Researcher: The target is poly [ADP-ribose] polymerase 4-like, from Sauria, possibly just one domain of it: MLLDLDVHHLIDVSLAKNGIQSLGPKGKEKLLRLIATLLVLQAIYFKQLEGLIFKSLMKLKDSPPSWALNPVKKAIEWANKTNREFPGICQRLQLGKDWDDVTKNLLGI

The starting design is a 65-residue minibinder: EEEEDDDDDDDDEEAVIAAFKLVLKLLGGRATEEEVRSVLEEIAERDPDLAELVSLGVSIIRRRA

Modelled complex:
């Protein structure tokens, strides 16, 4: 299996290493939900269109495209809002340079 | 004392971990129908929006695989 099964462990190690333990259990849970959402979005993008149509969505700066299926729209909107609650968290995790890079690294693509 | 252990202490974090593992198995083409159903039920109890997204992802990935 090319993919890493210890994503939770990697995130825990990163949180401890980068001094983000002050998030508390509720903050950690919400961050894990954000990362899971982004992973699923990246997997969908990777399989559906090989990254062409959705590539800009991983920047979390734009509204979802109007043609996106409703669960994808809700996920992108939620992820945009949630990412704002953790400013700079992607860079602080040191798992990649942006969420696109982080999710690709975690998925092994 | 009561024996009612109503502690599923694991919570939403466990649902998130299950989603991670399912996505990884789906990309490798290894997820069985039983695994998909079990994980989706678990996620839906804690995070229905995530469960809906994962369900969509399963449908898309299986059509392309």
């Amino acid at each position: 299996m090319l993919l890493d099964l210890d994503v939770h462990h990697l995130i825990d190690v990163s949180l401890a290493k980068n001094g983000i333990q002050s998030l508390g259990p509720k903050g950690k849970e919400k961050l894990l939900r954000l990362i899971a959402t982004l992973l699923v979005l990246q997997a969908i993008y990777f399989k559906q269109l090989e990254g062409l149509i959705f590539k800009s969505l991983m920047k979390l700066k734009d509204s979802p495209p109007s043609w996106a299926l409703n669960p994808v729209k809700k996920a992108i909107e939620w992820a945009n809002k949630t990412n704002r609650e953790f400013p700079g968290i992607c860079q602080r995790l040191q798992l990649g340079k942006d969420w696109d890079d982080v999710t690709k690294n975690l998925l092994g693509i | 004392e009561e024996e009612e252990d109503d502690d599923d202490d694991d919570d939403d974090e466990e649902a998130v971990i299950a989603a991670f593992k399912l996505v990884l198995k789906l990309l490798g083409g290894r997820a069985t129908e039983e695994e998909v159903r079990s994980v989706l039920e678990e996620i839906a109890e804690r995070d229905p929006d995530l469960a809906e997204l994962v369900s969509l992802g399963v449908s898309i990935i299986r059509r392309r695989a």

Modeller: Every structure here is computed, and every effect on binding is a prediction drawn from the modelled interface rather than a measurement.

Researcher: What does L56F do, in the binder's third helix?

Modeller: Predicted affinity is about the same. The leucine rests against the target's L69 and P71, while the phenylalanine keeps L69 and trades P71 for I44 and V72. This hydrophobic patch seems to accept either side chain, and we keep the starting design.

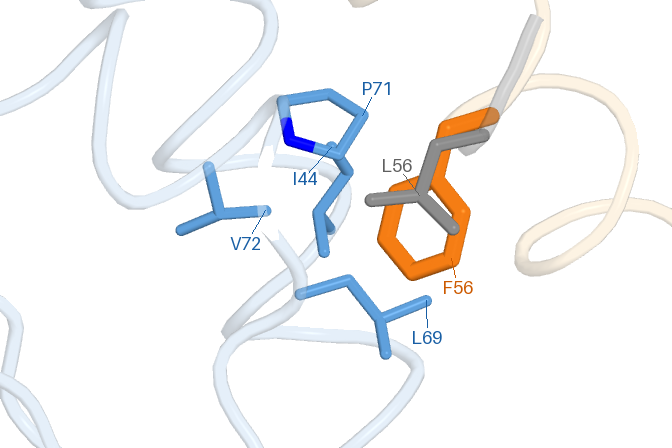
L56F beside target residues I44, L69, P71 and V72, with the old side chain in gray, the new one in orange and the target's residues in blue. Each close-up shows one of several predicted models, with close polar atoms joined by dashes; some don't hold up in repeat predictions, and the text doesn't count them.

Researcher: And G28F in the first helix, together with V54M in the third?

Modeller: The pair leaves predicted affinity essentially unchanged. The glycine has no lasting contact with the target, and the new ring reaches the target's L3. Methionine at 54 touches the target's V40, as valine does. The extra bulk brings no evident benefit, so neither mutation is kept.

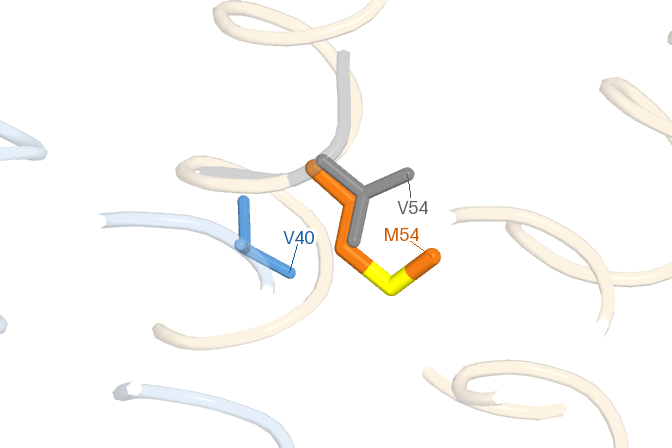
V54M next to the target's V40.

Researcher: What about I17L with L53Q?

Modeller: That design is predicted to bind much more weakly, and it has no reliable placement on the target. In the starting design, the binder's I17 touches the target's H8, and L53 nestles among the target's T37, V40, L41, I44, V72 and A75. Putting a polar amide into that largely hydrophobic pocket is a plausible cause, though I17L could contribute. Both are dropped.

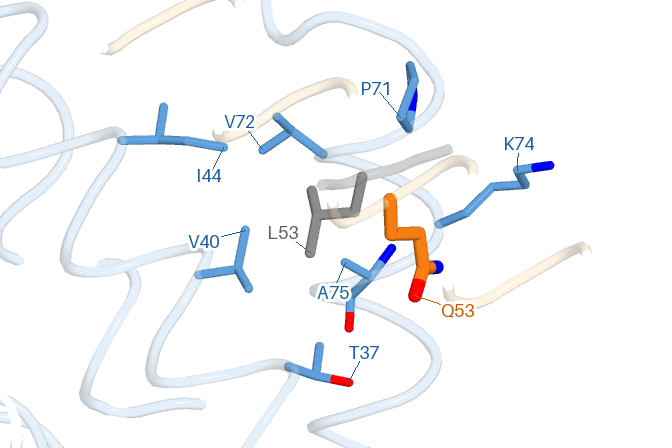
L53Q, laid onto the earlier design's pose, with target residues T37, V40, I44, P71, V72, K74 and A75.

Researcher: How does V16Y fare, in the first helix?

Modeller: Predicted affinity is higher. Valine touches the target's L32 and R33, and tyrosine keeps both while extending to E29 and A36. An aromatic ring with a polar tip probably suits this mix of hydrophobic and charged side chains. The gain comes even though the binder's E13 loses its hold on the target's H8, including a hydrogen bond. The V16Y variant becomes the working design.

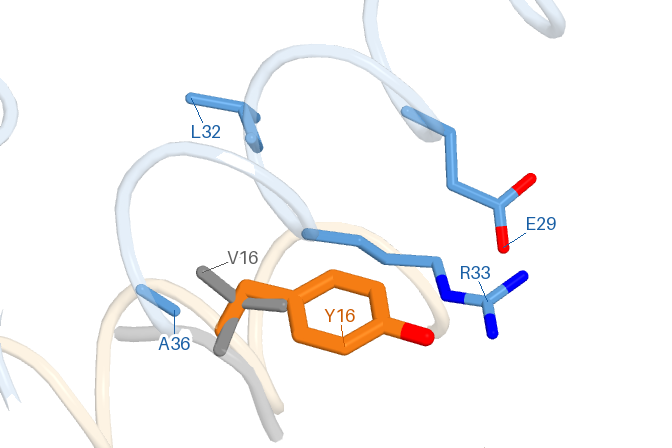
V16Y with target residues E29, L32, R33 and A36.

Researcher: Suppose we add F20Y and L53M to it.

Modeller: Predicted affinity is far lower. The binder's F20 lies against the target's V7, H8, I11, L32, I35, A36 and L39, and tyrosine loses L32 and I35. Methionine at 53 picks up the target's T37 but gives up I44 and V72, and the binder's I60 also slips off I44. A hydroxyl in a greasy site could be costly, as could a poorer fit at 53, but I can't separate them. We keep neither.

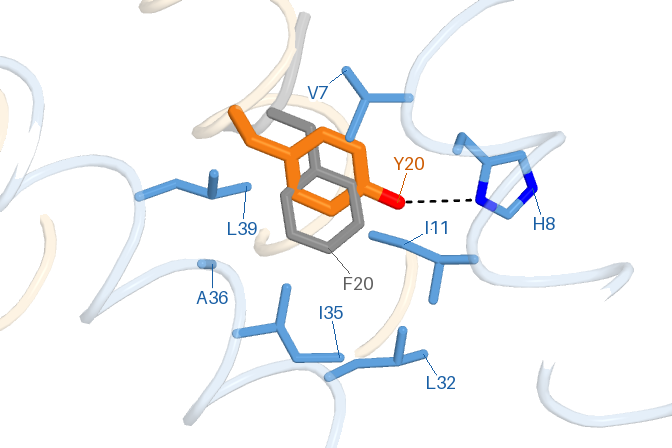
F20Y among target residues V7, H8, I11, L32, I35, A36 and L39.

Researcher: What happens with D9L, in the acidic stretch near the binder's N-terminus?

Modeller: There is no real change in predicted affinity. Aspartate and leucine both touch the target's P25, so the more hydrophobic side chain finds no new partner. The working design stays as it is.

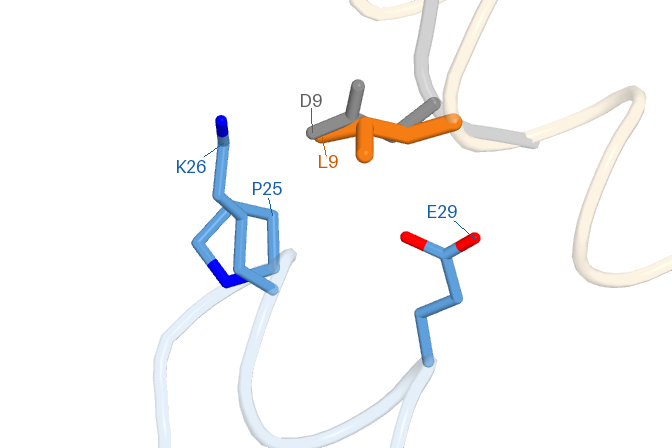
D9L near target residues P25, K26 and E29.

Researcher: How about F20A, L24I, R46Y and E52R together?

Modeller: This design is predicted to bind about as tightly as the working design. Alanine at 20 retains only the target's V7, and isoleucine at 24 merely grazes V7, L106 and L107, where leucine sits firmly against V7 and L107. Position 46 makes no lasting contact either way. E52R replaces a salt bridge to the target's K74 with neighbouring positive charges.

Elsewhere, the binder's D9 gains a salt bridge to the target's K26, and I17 reaches the target's L32. Still, the contacts don't explain why so many losses cost so little. None of these mutations is carried forward.

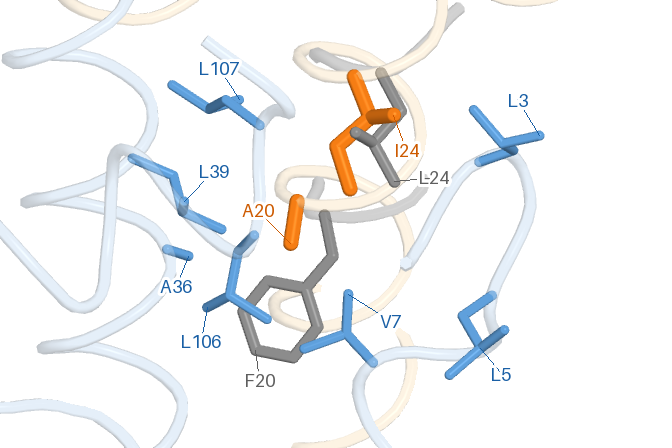
F20A and L24I with target residues L3, L5, V7, A36, L39, L106 and L107.

Researcher: And F20R, L27A, V54T and R64K?

Modeller: Predicted affinity is much lower, and the binding arrangement becomes uncertain. F20R brings a charge to the hydrophobic site around the target's I11, I35 and L39. L27A shortens a side chain that reaches the target's A43, K47 and L107, and V54T puts a hydroxyl by its V40. R64K keeps the positive charge near the target's K47. Burying arginine is a likely penalty, but any of them may contribute, and all are set aside.

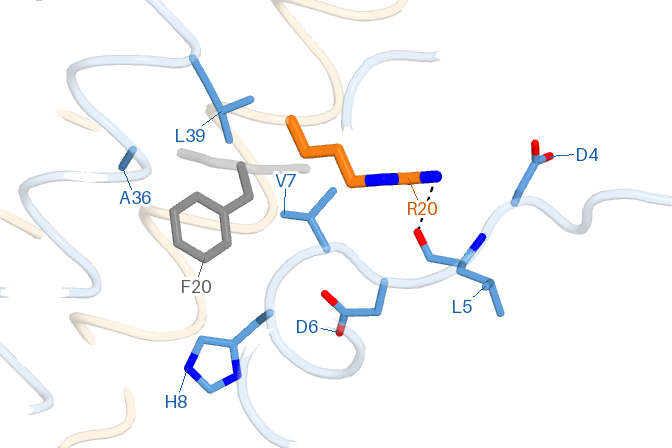
F20R with target residues D4, L5, D6, V7, H8, A36 and L39.

Researcher: What comes of R46K, V54I, L56D and I60G?

Modeller: The binder is predicted to bind far more weakly, with no trustworthy model of the complex. R46K and V54I are conservative, the first away from the interface and the second against the target's V40. L56D puts a charge where leucine meets the target's L69 and P71. I60G removes the side chain lying against the target's I44, K47 and Q48, and glycine can destabilize a helix. I suspect those last two, though neither appears alone. The working design is unchanged.

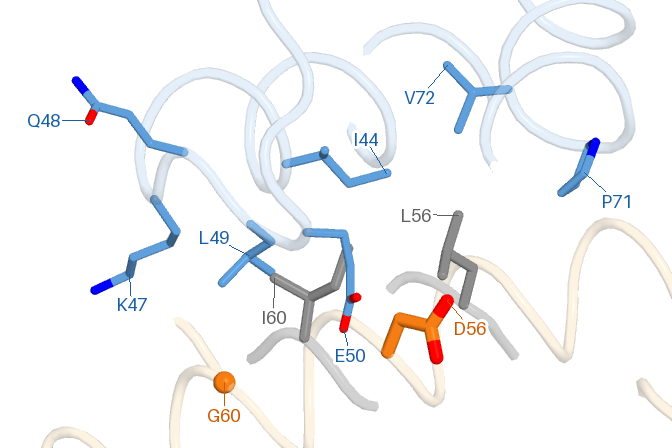
I60G and L56D with target residues I44, K47, Q48, L49, E50, P71 and V72.

Researcher: What about F20M with G57A, which is in the third helix?

Modeller: Together they are predicted to bind more tightly. Methionine keeps the ring's hydrophobic partners on the target, V7, I11, L32, I35, A36 and L39, giving up only H8. Glycine at 57 just brushes the target's I44, whereas alanine settles against it, and the binder's L56 now reaches I44 too. A flexible side chain may fit the first site well, and alanine may both fill a gap and steady the helix. The credit belongs to the pair, and both join the working design.

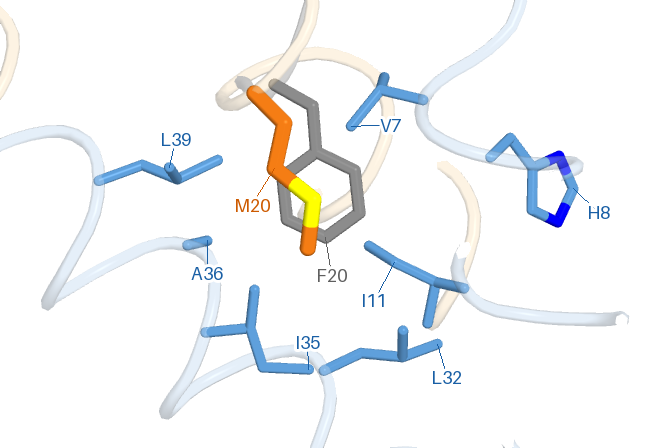
F20M among target residues V7, H8, I11, L32, I35, A36 and L39.

Researcher: From there, what do D9I, E13I, I17F and S59R do?

Modeller: Predicted affinity is higher with this set. Isoleucine at 9 exchanges a salt bridge to the target's K26 for contact with P25, K26 and E29. Isoleucine at 13 gives up a salt bridge to the target's K28 but still lies against K28, E29 and L32. Phenylalanine at 17 adds the target's I11 to H8 and L32, and position 59 has no steady partner before or after.

The binder's Y16 also gains a hydrogen bond to the target's E29, and K21 now touches its H8. My inference is that covering the carbon-rich parts of these side chains, with less negative charge near E29, outweighs the lost salt bridges. All four enter the working design, with no single one shown to be responsible.

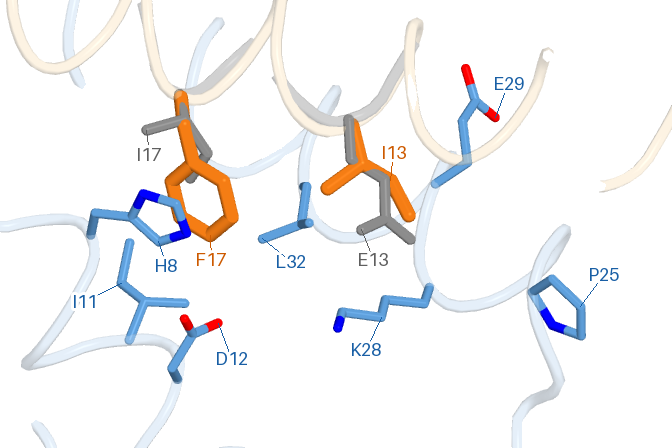
E13I and I17F with target residues H8, I11, D12, P25, K28, E29 and L32.

Researcher: How does I9V do alongside K21Y?

Modeller: Predicted affinity holds roughly level. The shorter valine keeps only the target's P25. Tyrosine at 21 loses lysine's salt bridge to the target's D6, but lies against V7 and H8 and hydrogen-bonds to the H8 backbone. The gains and losses may cancel, and we stay with I9 and K21.

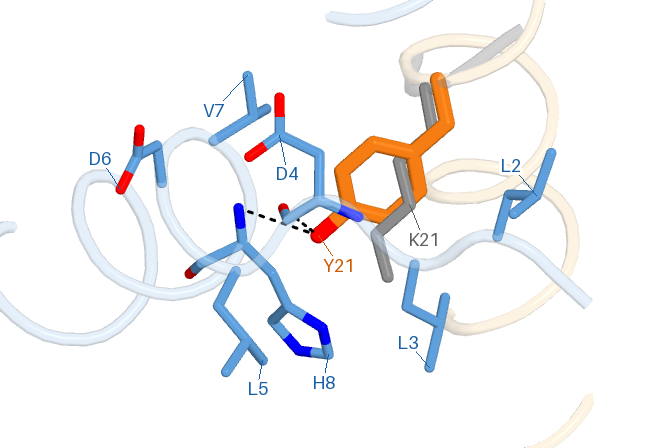
K21Y with target residues L2, L3, D4, L5, D6, V7 and H8.

Researcher: And I13F with A57E?

Modeller: That design is predicted to bind more weakly. Phenylalanine adds the target's P25 to K28, E29 and L32. Glutamate keeps the target's I44, hydrogen-bonds to its backbone and reaches A43, while the binder's K21 loses the target's H8. Added contacts need not help: a carboxylate against hydrophobic residues may pay heavily for shedding its water, though the ring at 13 could also be responsible. Neither is kept.

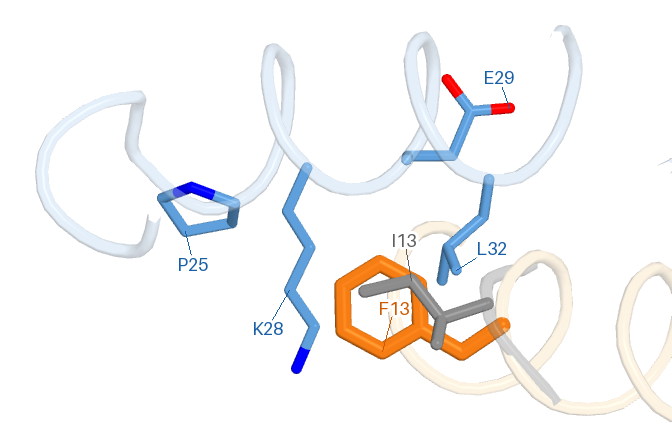
I13F with target residues P25, K28, E29 and L32.

Researcher: What does R64E do, near the binder's C-terminus?

Modeller: Reversing that charge makes little difference to predicted affinity. Arginine only skims the target's K47 and E50, and glutamate makes no lasting contact. The position appears too peripheral to matter much, and R64 stays.

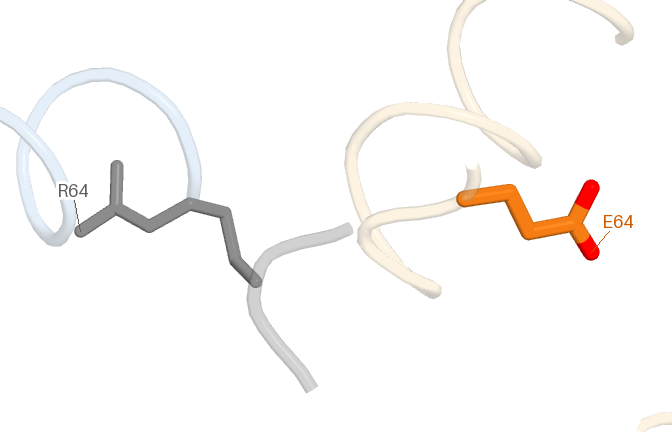
R64E, with the old binder laid onto the new pose and no target residue close enough to draw.

Researcher: What about V23I and D49E?

Modeller: Predicted affinity is much the same. Isoleucine at 23 adds the target's L39 to V40. The longer glutamate at 49 loses aspartate's salt bridge to the target's K74 and only grazes R33 and K74, and the binder's L50 comes off the target's T37. These may be offsetting effects, and the working design stands.

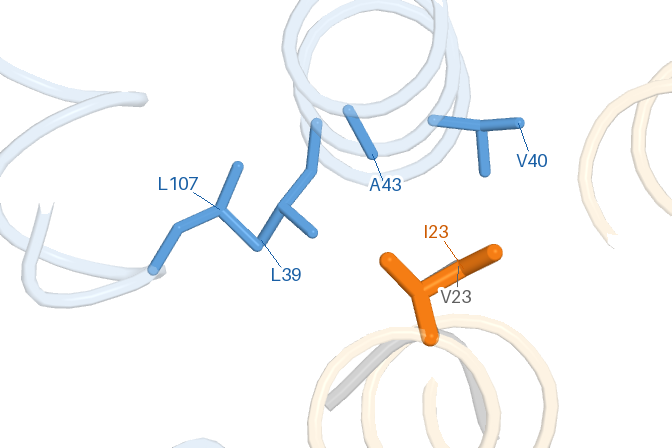
V23I with target residues L39, V40, A43 and L107.

Researcher: How does E14Y fare with M20L?

Modeller: Predicted affinity is far lower. The binder's E14 only brushes the target's H8, and tyrosine there finds no steady partner. Leucine at 20 keeps the target's A36 and L39 but loses V7, I11, L32 and I35, while the binder's Y16 loses L32 and K21 loses H8. Leucine's branched shape may fit poorly. Lost contact alone is an incomplete explanation, since alanine was tolerated here in another combination, and E14Y may play a part. Both are dropped.

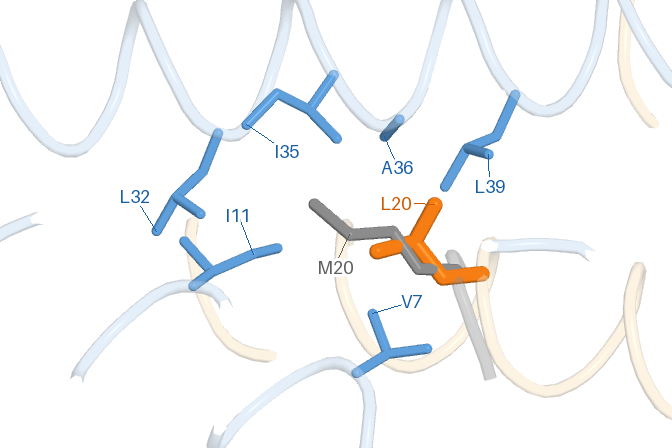
M20L among target residues V7, I11, L32, I35, A36 and L39.

Researcher: And D12E, K21T, L24R and L50F?

Modeller: The design is predicted to bind about equally well. Position 12 remains an acid beside the target's E29. Threonine at 21 loses the target's D6 and H8, and arginine at 24 keeps L107 but loses V7. Phenylalanine at 50 spreads from the target's T37 onto A36 and V40, perhaps compensating, although the binder's Y16 and M20 lose L32 and V23 loses V40. None is carried forward.

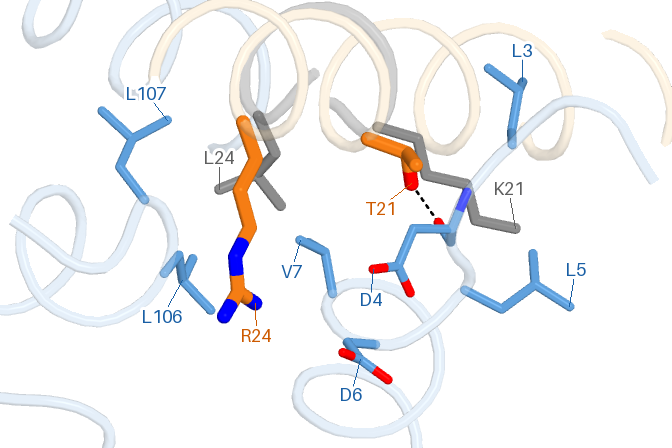
L24R and K21T with target residues L3, D4, L5, D6, V7, L106 and L107.

Researcher: Which design is best overall?

Modeller: The working design, carrying D9I, E13I, V16Y, I17F, F20M, G57A and S59R. It is predicted to bind far more tightly than the start, with a confidently modelled interface. Its sequence is: EEEEDDDDIDDDIEAYFAAMKLVLKLLGGRATEEEVRSVLEEIAERDPDLAELVSLAVRIIRRRA

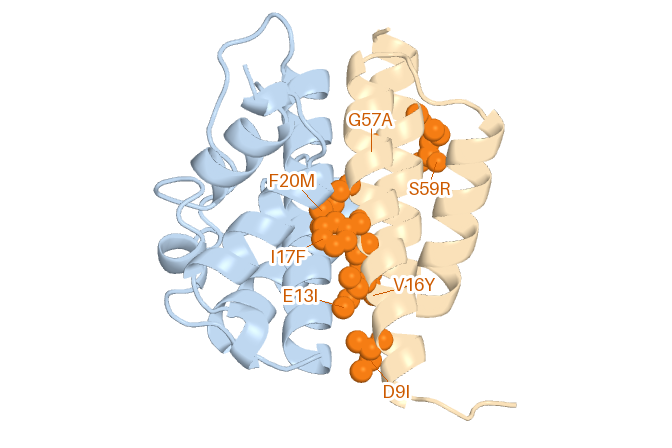
The whole final complex, with the target pale blue, the binder pale orange and the side chains that differ from the start as orange spheres.

Researcher: So what does this target want from a binder?

Modeller: The predictions favor two helices covering a largely hydrophobic surface. On the binder's first helix, they favor tyrosine at 16, across the target's E29, L32 and R33; this is the only gain traced to a single mutation. Methionine or phenylalanine suits position 20, between the target's V7, I11, I35 and L39. Isoleucines at 9 and 13 and phenylalanine at 17, favored as part of a group, extend the coverage, while V23, L24 and L27 continue it toward the target's V40 and L107.

On the third helix, the predictions favor leucine at 53, in the pocket formed by the target's V40, L41, I44, V72 and A75. Around the target's I44, they favor leucine or phenylalanine at 56, a small alanine at 57 and isoleucine at 60. The salt bridges from the binder's K21 and D49 look more negotiable, and the charge at 64 matters little.

The predictions argue against polar or charged side chains at 20, 53, 56 and 57, and against glycine at 60. Even the hydrophobic swaps M20L and L53M appear in designs with much lower predicted affinity. All these warnings come from combined mutations, but they suggest that the central positions are sensitive to shape as well as polarity.